# Design review: a minibinder for an Aeromonas veronii substrate-binding protein

The target was the transporter substrate-binding domain-containing protein from Aeromonas veronii, possibly a single domain of it.

Target sequence: MLTTLKAAGHPDLRVSYQPWPRGLKNIELGNAIAAFPFTWTNERSNTLLFSTPIAFDIQSWYTTPDKKGLESPPWQQKTACVPKGWFSDAIERVTIEQKLIVRTTNRLNQCVELLKKGKVDLVPINDTSKKNLSEEDNAALYRLSLFRQNVTFYLVTARNEEGKMFIRDFNKEWMTPAN

Starting minibinder: MSEEERKLMKRIVKVLARLLKKYPDVFIIPNYDGNVWLVIRASEGGLEFSEDFPEDLKEAFKEGWEEQ

Modelled complex:
């Protein structure tokens, strides 16, 4: 049965880089079966199915060295820069509880540039993402001890029968140590 | 991309390659934290890598594809 699909041989699988929100939209539109990596949120769980965890990370809050005073709360009226799509329940909770003014950019390095220019006070950054920043950008960052959080990433599908089957099969393959 | 991210991506691509044999009419979109990676349009019956697809990820995919 499926051998006829191999014989058809076409059309192409294409790989491209796209902004994070487009990946989620493609799942919602049915143009794609799965996307990764995503954090869990209550909002996302309404429309997506989540795999077993595929990656773990740690998120810290960062400022510049001249603002070490932010180790002492309150952060009221300080500005946080969060890349679009990077919100988690934990990040949102901190912004609400500390009464932060939230500014959004499309990419992390744009938040870091704003931080370096003094336009924002705080940026939440995952350890893995921090490793992708330039040496110059990393040198400009001061890690705060407050509100450090463990982060879990997943593969997601739409909430339908095809998605359920894909998640089940993905989890089985992912958890098999035969690699 | 960090070494850790690259290792994760290789593992995911290998697993997805195994699953493509079960889901031949399924599009798979890997999305990557910090830099968005989107695999758009696995076409019916065919598999072709774009010229800029990293060679080591291509090899990981082929490994998963061939282990079936």

All structures and effects on binding described here were computed, and none was measured.

## The binder's loops and first strand

Step 1 combined W37->F and E44->D and left predicted binding about the same. Binder W37, in a loop, had only grazed target S16, Y17 and Q18, whereas the phenylalanine packed against target F36 and formed a backbone hydrogen bond with it. Binder position 44 made no stable contact in either form. Elsewhere, binder M1 gained a backbone hydrogen bond to target N132 and binder Y23 lost its packing on target D169, so gains and losses may have cancelled. The starting design remained the current lead.

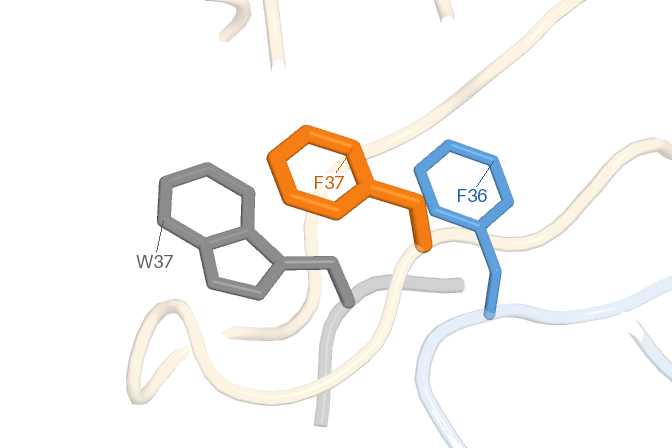
W37->F beside target F36, with the old binder overlaid on the new pose; close-ups show old side chains in gray, new ones in orange and target residues in blue. These views use one predicted model apiece and draw its polar contacts as dashes; the text follows the consensus of the predictions, so the two can differ.

S43->L, in step 2, also made little difference to modelled binding and was not kept. The binder's loop serine had shared a backbone hydrogen bond with target D12, while the leucine only brushed target H10 in a shifted pose. That bond appeared to be dispensable.

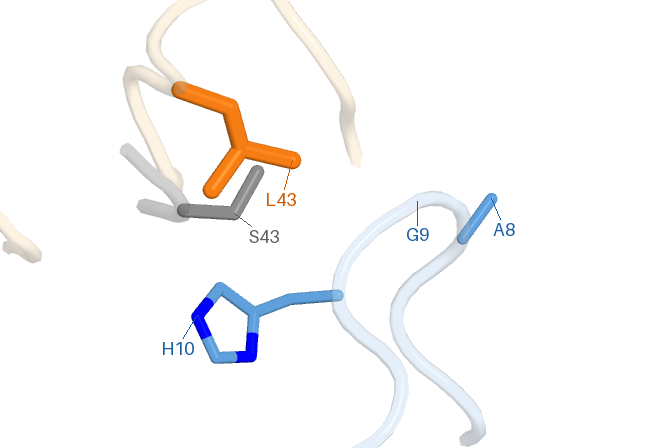
S43->L near target A8, G9 and H10, with the old binder overlaid on the new pose.

Step 3 introduced R18->G, F27->E, Y32->N and F53->W, and the variant was predicted to bind more weakly. Glycine in the binder's first helix removed a salt bridge to target E173 and a hydrogen bond to target N179. In the first strand, binder E27 kept the packing on target A32, lost N31 and gained a backbone bond to I33. Binder N32 reached target Q18, and binder W53 added target L13 to its contact with V15. As the pose shifted, binder L8, M9 and Y23 all lost packing. Glycine may have loosened the helix, but no substitution could be blamed alone, and the set was dropped.

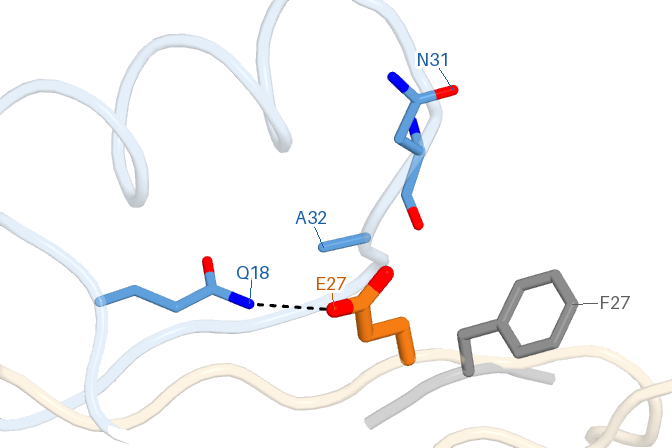
F27->E with target Q18, N31 and A32.

With V15->M, I29->P, E44->L and F49->Y in step 4, predicted binding became far weaker, and no reliable pose emerged. Binder V15 had nestled against target F170, E173 and W174, where a longer side chain might not fit. Binder I29 had lightly touched target G23, A35 and F36, and proline there would remove a backbone hydrogen-bond donor from a strand. Binder E44 and F49 had no lasting contacts. These explanations remained conjecture, and the current lead stood.

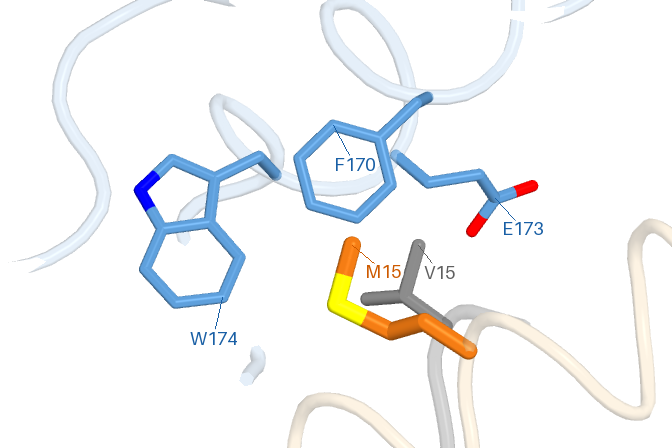
V15->M with target F170, E173 and W174.

Step 5 paired W37->T with E44->D, for essentially unchanged predicted binding. In a shifted pose, the small polar threonine packed on target Q18 and hydrogen-bonded to its backbone, replacing the tryptophan's glancing contacts. Binder D44 again had no steady partner. The loop seemed not to need a large ring, but the pair was not retained.

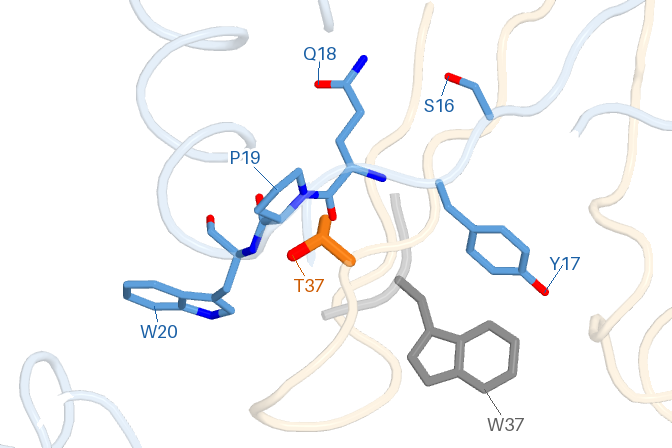
W37->T alongside target S16, Y17, Q18, P19 and W20.

## Around the end of the first helix

Y23->R, alone in step 6, was predicted to weaken binding and was discarded. Just past the binder's first helix, the tyrosine had packed on target F166 and D169 while hydrogen-bonding to D169 and the backbone of M165. Arginine traded all this for a salt bridge to target E162. The site apparently suited a rigid ring with a polar tip better than a flexible charged chain.

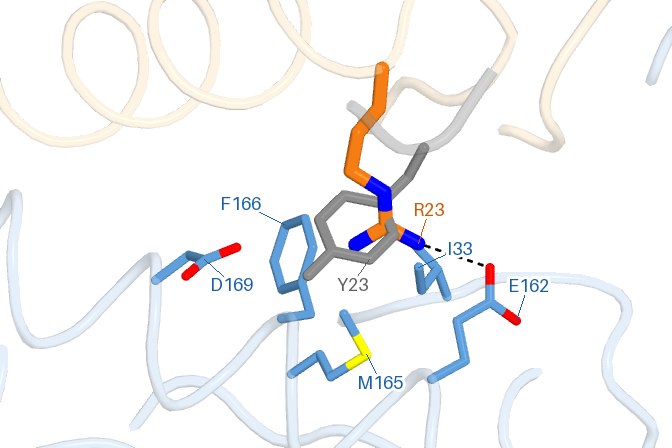
Y23->R among target I33, E162, M165, F166 and D169.

Computed binding held roughly level in step 7, which brought N31->Q, Y32->F, G45->D and E48->D. Binder N31, in the first strand, had packed on target W20, but glutamine merely skimmed G23. Binder positions 32 and 48 lost faint contacts with target N132 and with L13 and R14, respectively, and position 45 still had none. The pose moved, and binder M1 bonded to target N132. The lost contacts seemed minor or replaceable, and the current lead was unchanged.

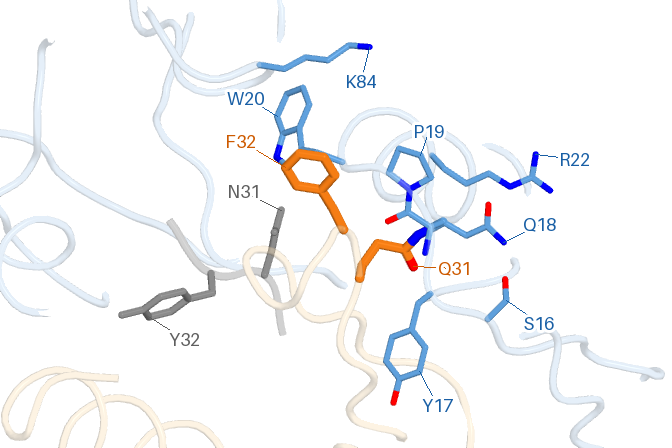
N31->Q and Y32->F near target Y17, Q18, W20, R22 and K84, with the old binder overlaid on the new pose.

Step 8 reversed a charge with R18->E, yet the binder was expected to bind about as tightly as before. The salt bridge to target E173 and hydrogen bond to N179 gave way to simple packing on E173. In the shifted pose, binder F27 gained a backbone bond to target A34 and binder Y23 reached target E162. Either these compensated or the salt bridge contributed little. Arginine stayed.

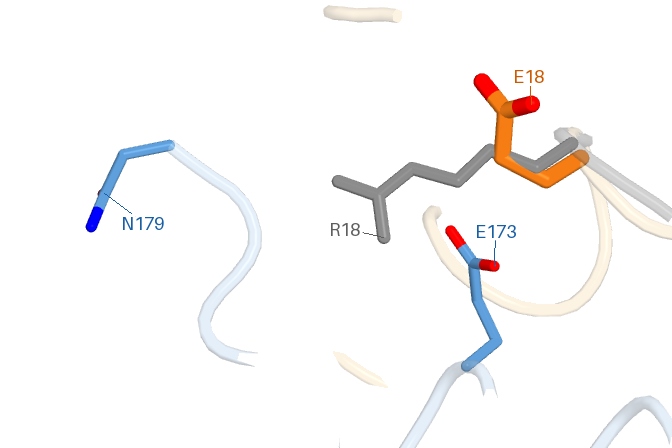
R18->E with target E173 and N179.

## Loops near target V15 and Y17

P24->V and F53->W gave weaker predicted binding in step 9, with no dependable pose, and were set aside. Binder P24 had lacked stable contacts but may have stiffened the loop beside Y23. Binder F53 had packed on target V15. Both variants carrying W53 fared worse, though neither isolated it.

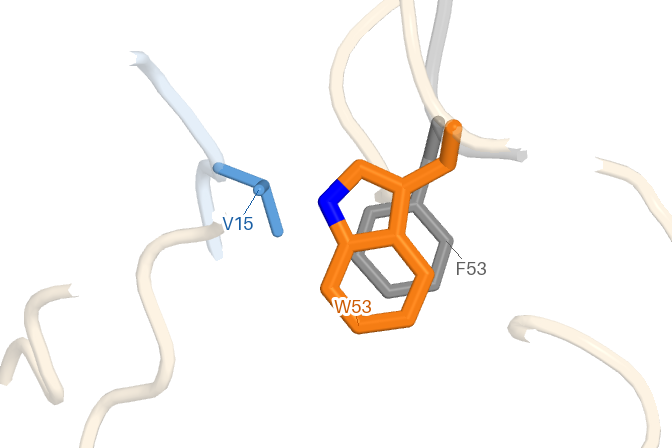
F53->W near target V15, with the variant overlaid on the earlier design's pose.

Step 10 tried V36->Y with W37->L, and modelled binding weakened. These binder loop residues had lightly touched the target stretch from S16 to W20. Their replacements only grazed target Y17 and, for leucine, F36. Binder E5 also lost its packing on target T128, although binder M1 bonded to target N132. The new hydrophobic pair apparently found no snug site, and it was not kept.

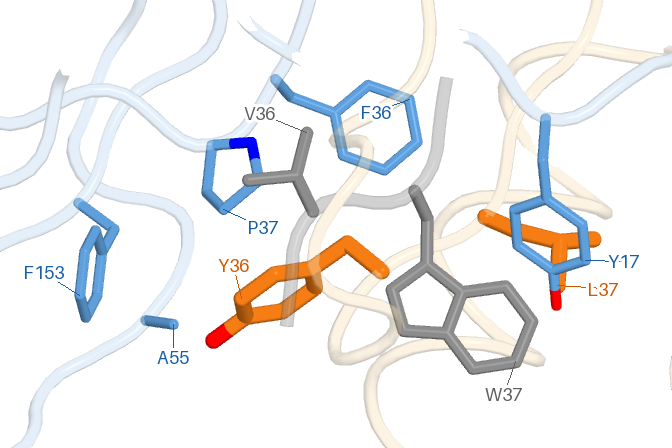
V36->Y and W37->L near target Y17, F36, P37, A55 and F153, with the old binder overlaid on the new pose.

The step 11 variant, M1->L with P54->E, was predicted to bind more weakly and could not be placed reliably. Binder M1 and P54 had made only marginal contact with target N132 and Y17, respectively, which did not explain the result. Losing proline may have relaxed a loop. The starting design remained the current lead.

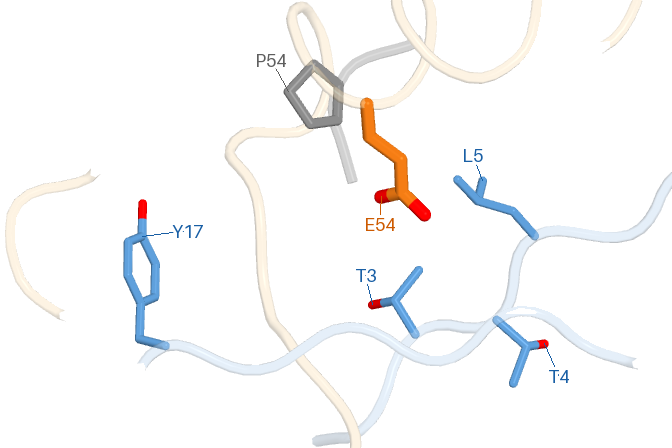
P54->E near target T3, T4, L5 and Y17.

Step 12 combined M9->I, V36->E, R41->Y and E44->D, and the design was predicted to bind more tightly. Binder position 9, in the first helix, lost its packing on target F36, and position 36 lost its light loop contacts. In the second strand, binder Y41 just touched target V15, where arginine had shared a backbone bond with R14. Binder D44 still had no partner, and binder V15 left target W174 as the pose shifted. These losses did not account for the improvement, and no single substitution could be credited. All four entered the current lead.

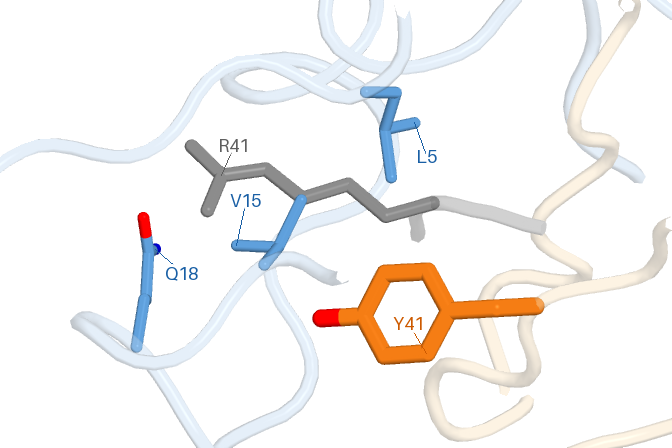
R41->Y near target L5, V15 and Q18, with the old binder overlaid on the new pose.

Predicted binding fell with G64->A in step 13. Neither residue, in the binder's second helix, held a contact with the target. However, the pose shifted: binder S2 lost its backbone bond to target N132 and binder L16 left target F166, while binder V15 regained target W174. The added methyl group may have acted indirectly, through the binder's own packing. Glycine was retained.

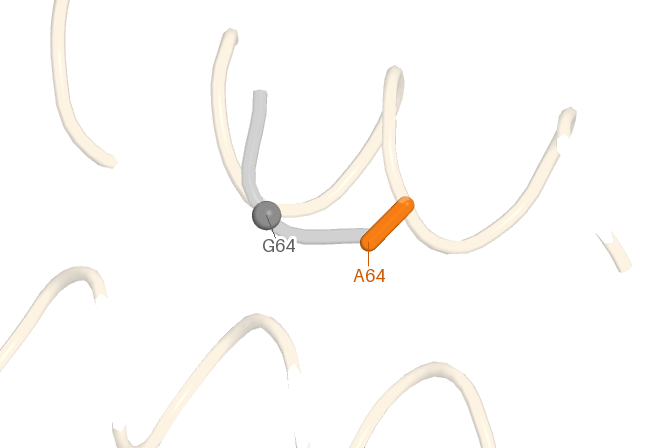
G64->A, with the old binder overlaid on the new pose and no target residue close enough to draw.

## The surface around target F36 and W174

P30->M, in step 14, tightened predicted binding. Both residues packed on target F36 from the binder's first strand, but the pose adjusted so that binder V15 packed on target W174 and binder R18 on target E173. Methionine restored a backbone NH and offered a flexible nonpolar side chain, plausibly suiting both the strand and the aromatic ring opposite. This variant became the current lead.

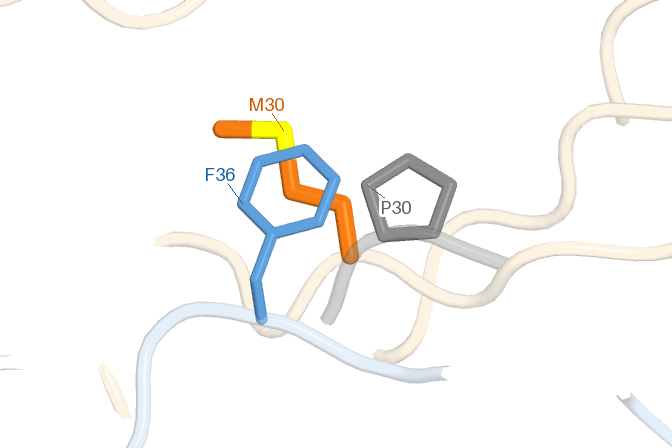
P30->M against target F36.

Step 15 made R11->A, I12->K, V39->I and Y41->F, giving a design expected to bind more weakly. Alanine lost binder R11's packing and hydrogen bond to target W174. Binder K12 took over both but gave up the isoleucine's contact with target F36. Binder position 39 had no steady contact either way. In a different pose, binder F41 lay on target R22 and G23, whereas the current lead's tyrosine had packed on and hydrogen-bonded to target K6. A charge at the aromatic surface was one plausible cause, and all four were dropped.

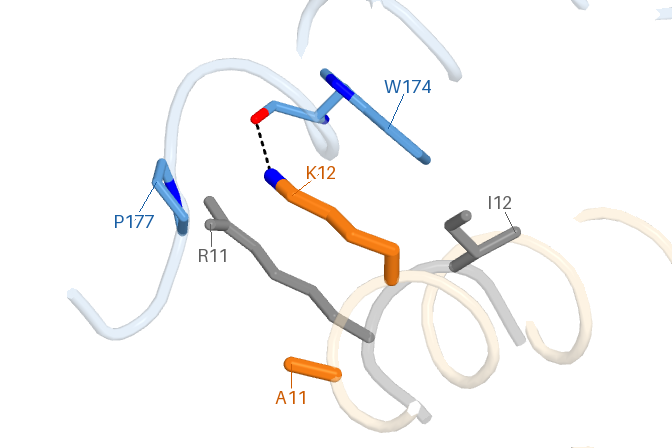
R11->A and I12->K near target W174 and P177, with the old binder overlaid on the new pose.

E5->Y and I29->Y left computed binding much as it was in step 16. Binder I29 by now packed on target N26, A32 and A35 and formed backbone bonds with A34 and F36. Tyrosine kept these, reached target Q18, G23 and I27, and hydrogen-bonded to N26. Binder N35 and W37 also gained backbone bonds. Meanwhile, binder position 5 lost target T128 and N132, and binder L8 lost target I54. Gains along the strand may have offset losses along the helix, and neither substitution was adopted.

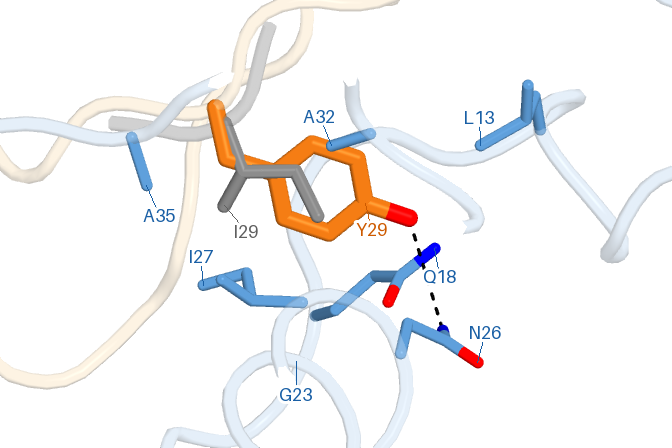
I29->Y among target L13, Q18, G23, N26, I27, A32 and A35.

After S2->T and I28->V in step 17, the binder was predicted to bind more tightly. Binder T2 preserved the packing on target K131 and backbone bond to N132 while adding packing on T128. Binder V28 stayed on target F36 but released A34, and binder I12 gained target F170. The slightly smaller strand residue may have let the helix settle, though the two effects were not separated. Both were carried forward.

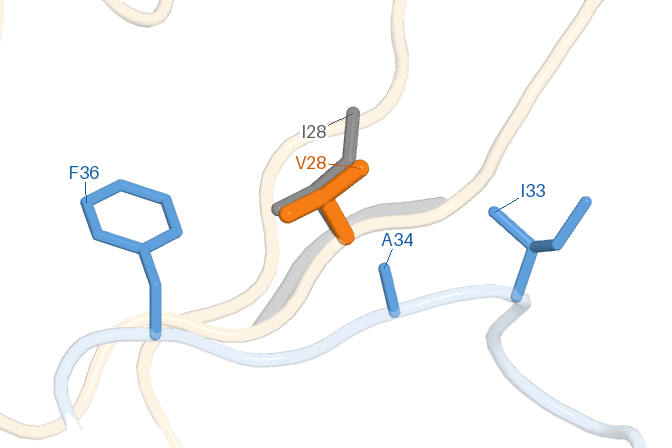
I28->V beside target I33, A34 and F36.

## The final design

The step 17 design was the best overall, carrying S2->T, M9->I, I28->V, P30->M, V36->E, R41->Y and E44->D. It had a confidently modelled interface and was predicted to bind far more tightly than the starting design.

Final sequence: MTEEERKLIKRIVKVLARLLKKYPDVFVIMNYDGNEWLVIYASDGGLEFSEDFPEDLKEAFKEGWEEQ

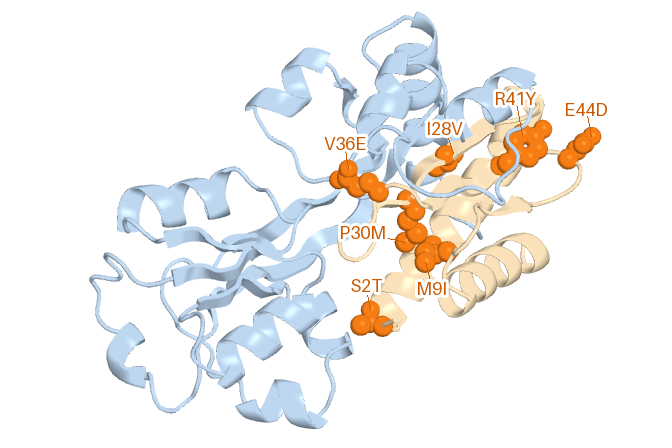
The final complex, with the target in pale blue, the binder in pale orange and side chains that differ from the start as orange spheres.

## What this target wants

The predictions favored nonpolar cover for target F36, F166, F170 and W174. Binder I12, V15 and L19 supplied it from the first helix, and V28, M30 and F61 gathered on target F36, with binder L8 on target I54 and A55. They also favored a regular first strand, with binder positions 27, 29 and 31 making backbone bonds to target I33, A34 and F36.

At the edges, the favored design used binder T2, E4 and E5 against target T128, K131 and N132, binder R11 against target W174, and a tyrosine at binder position 23 against target M165, F166 and D169. The charge at binder position 18 mattered little.

Single substitutions argued against arginine at binder position 23, alanine at 64 and keeping proline at 30. Proline at 29, lysine at 12 and tryptophan at 53 were suspect only as parts of combinations. Extra loop contacts did not reliably tighten predicted binding, so the helix and its neighbouring strand looked the better place for further work.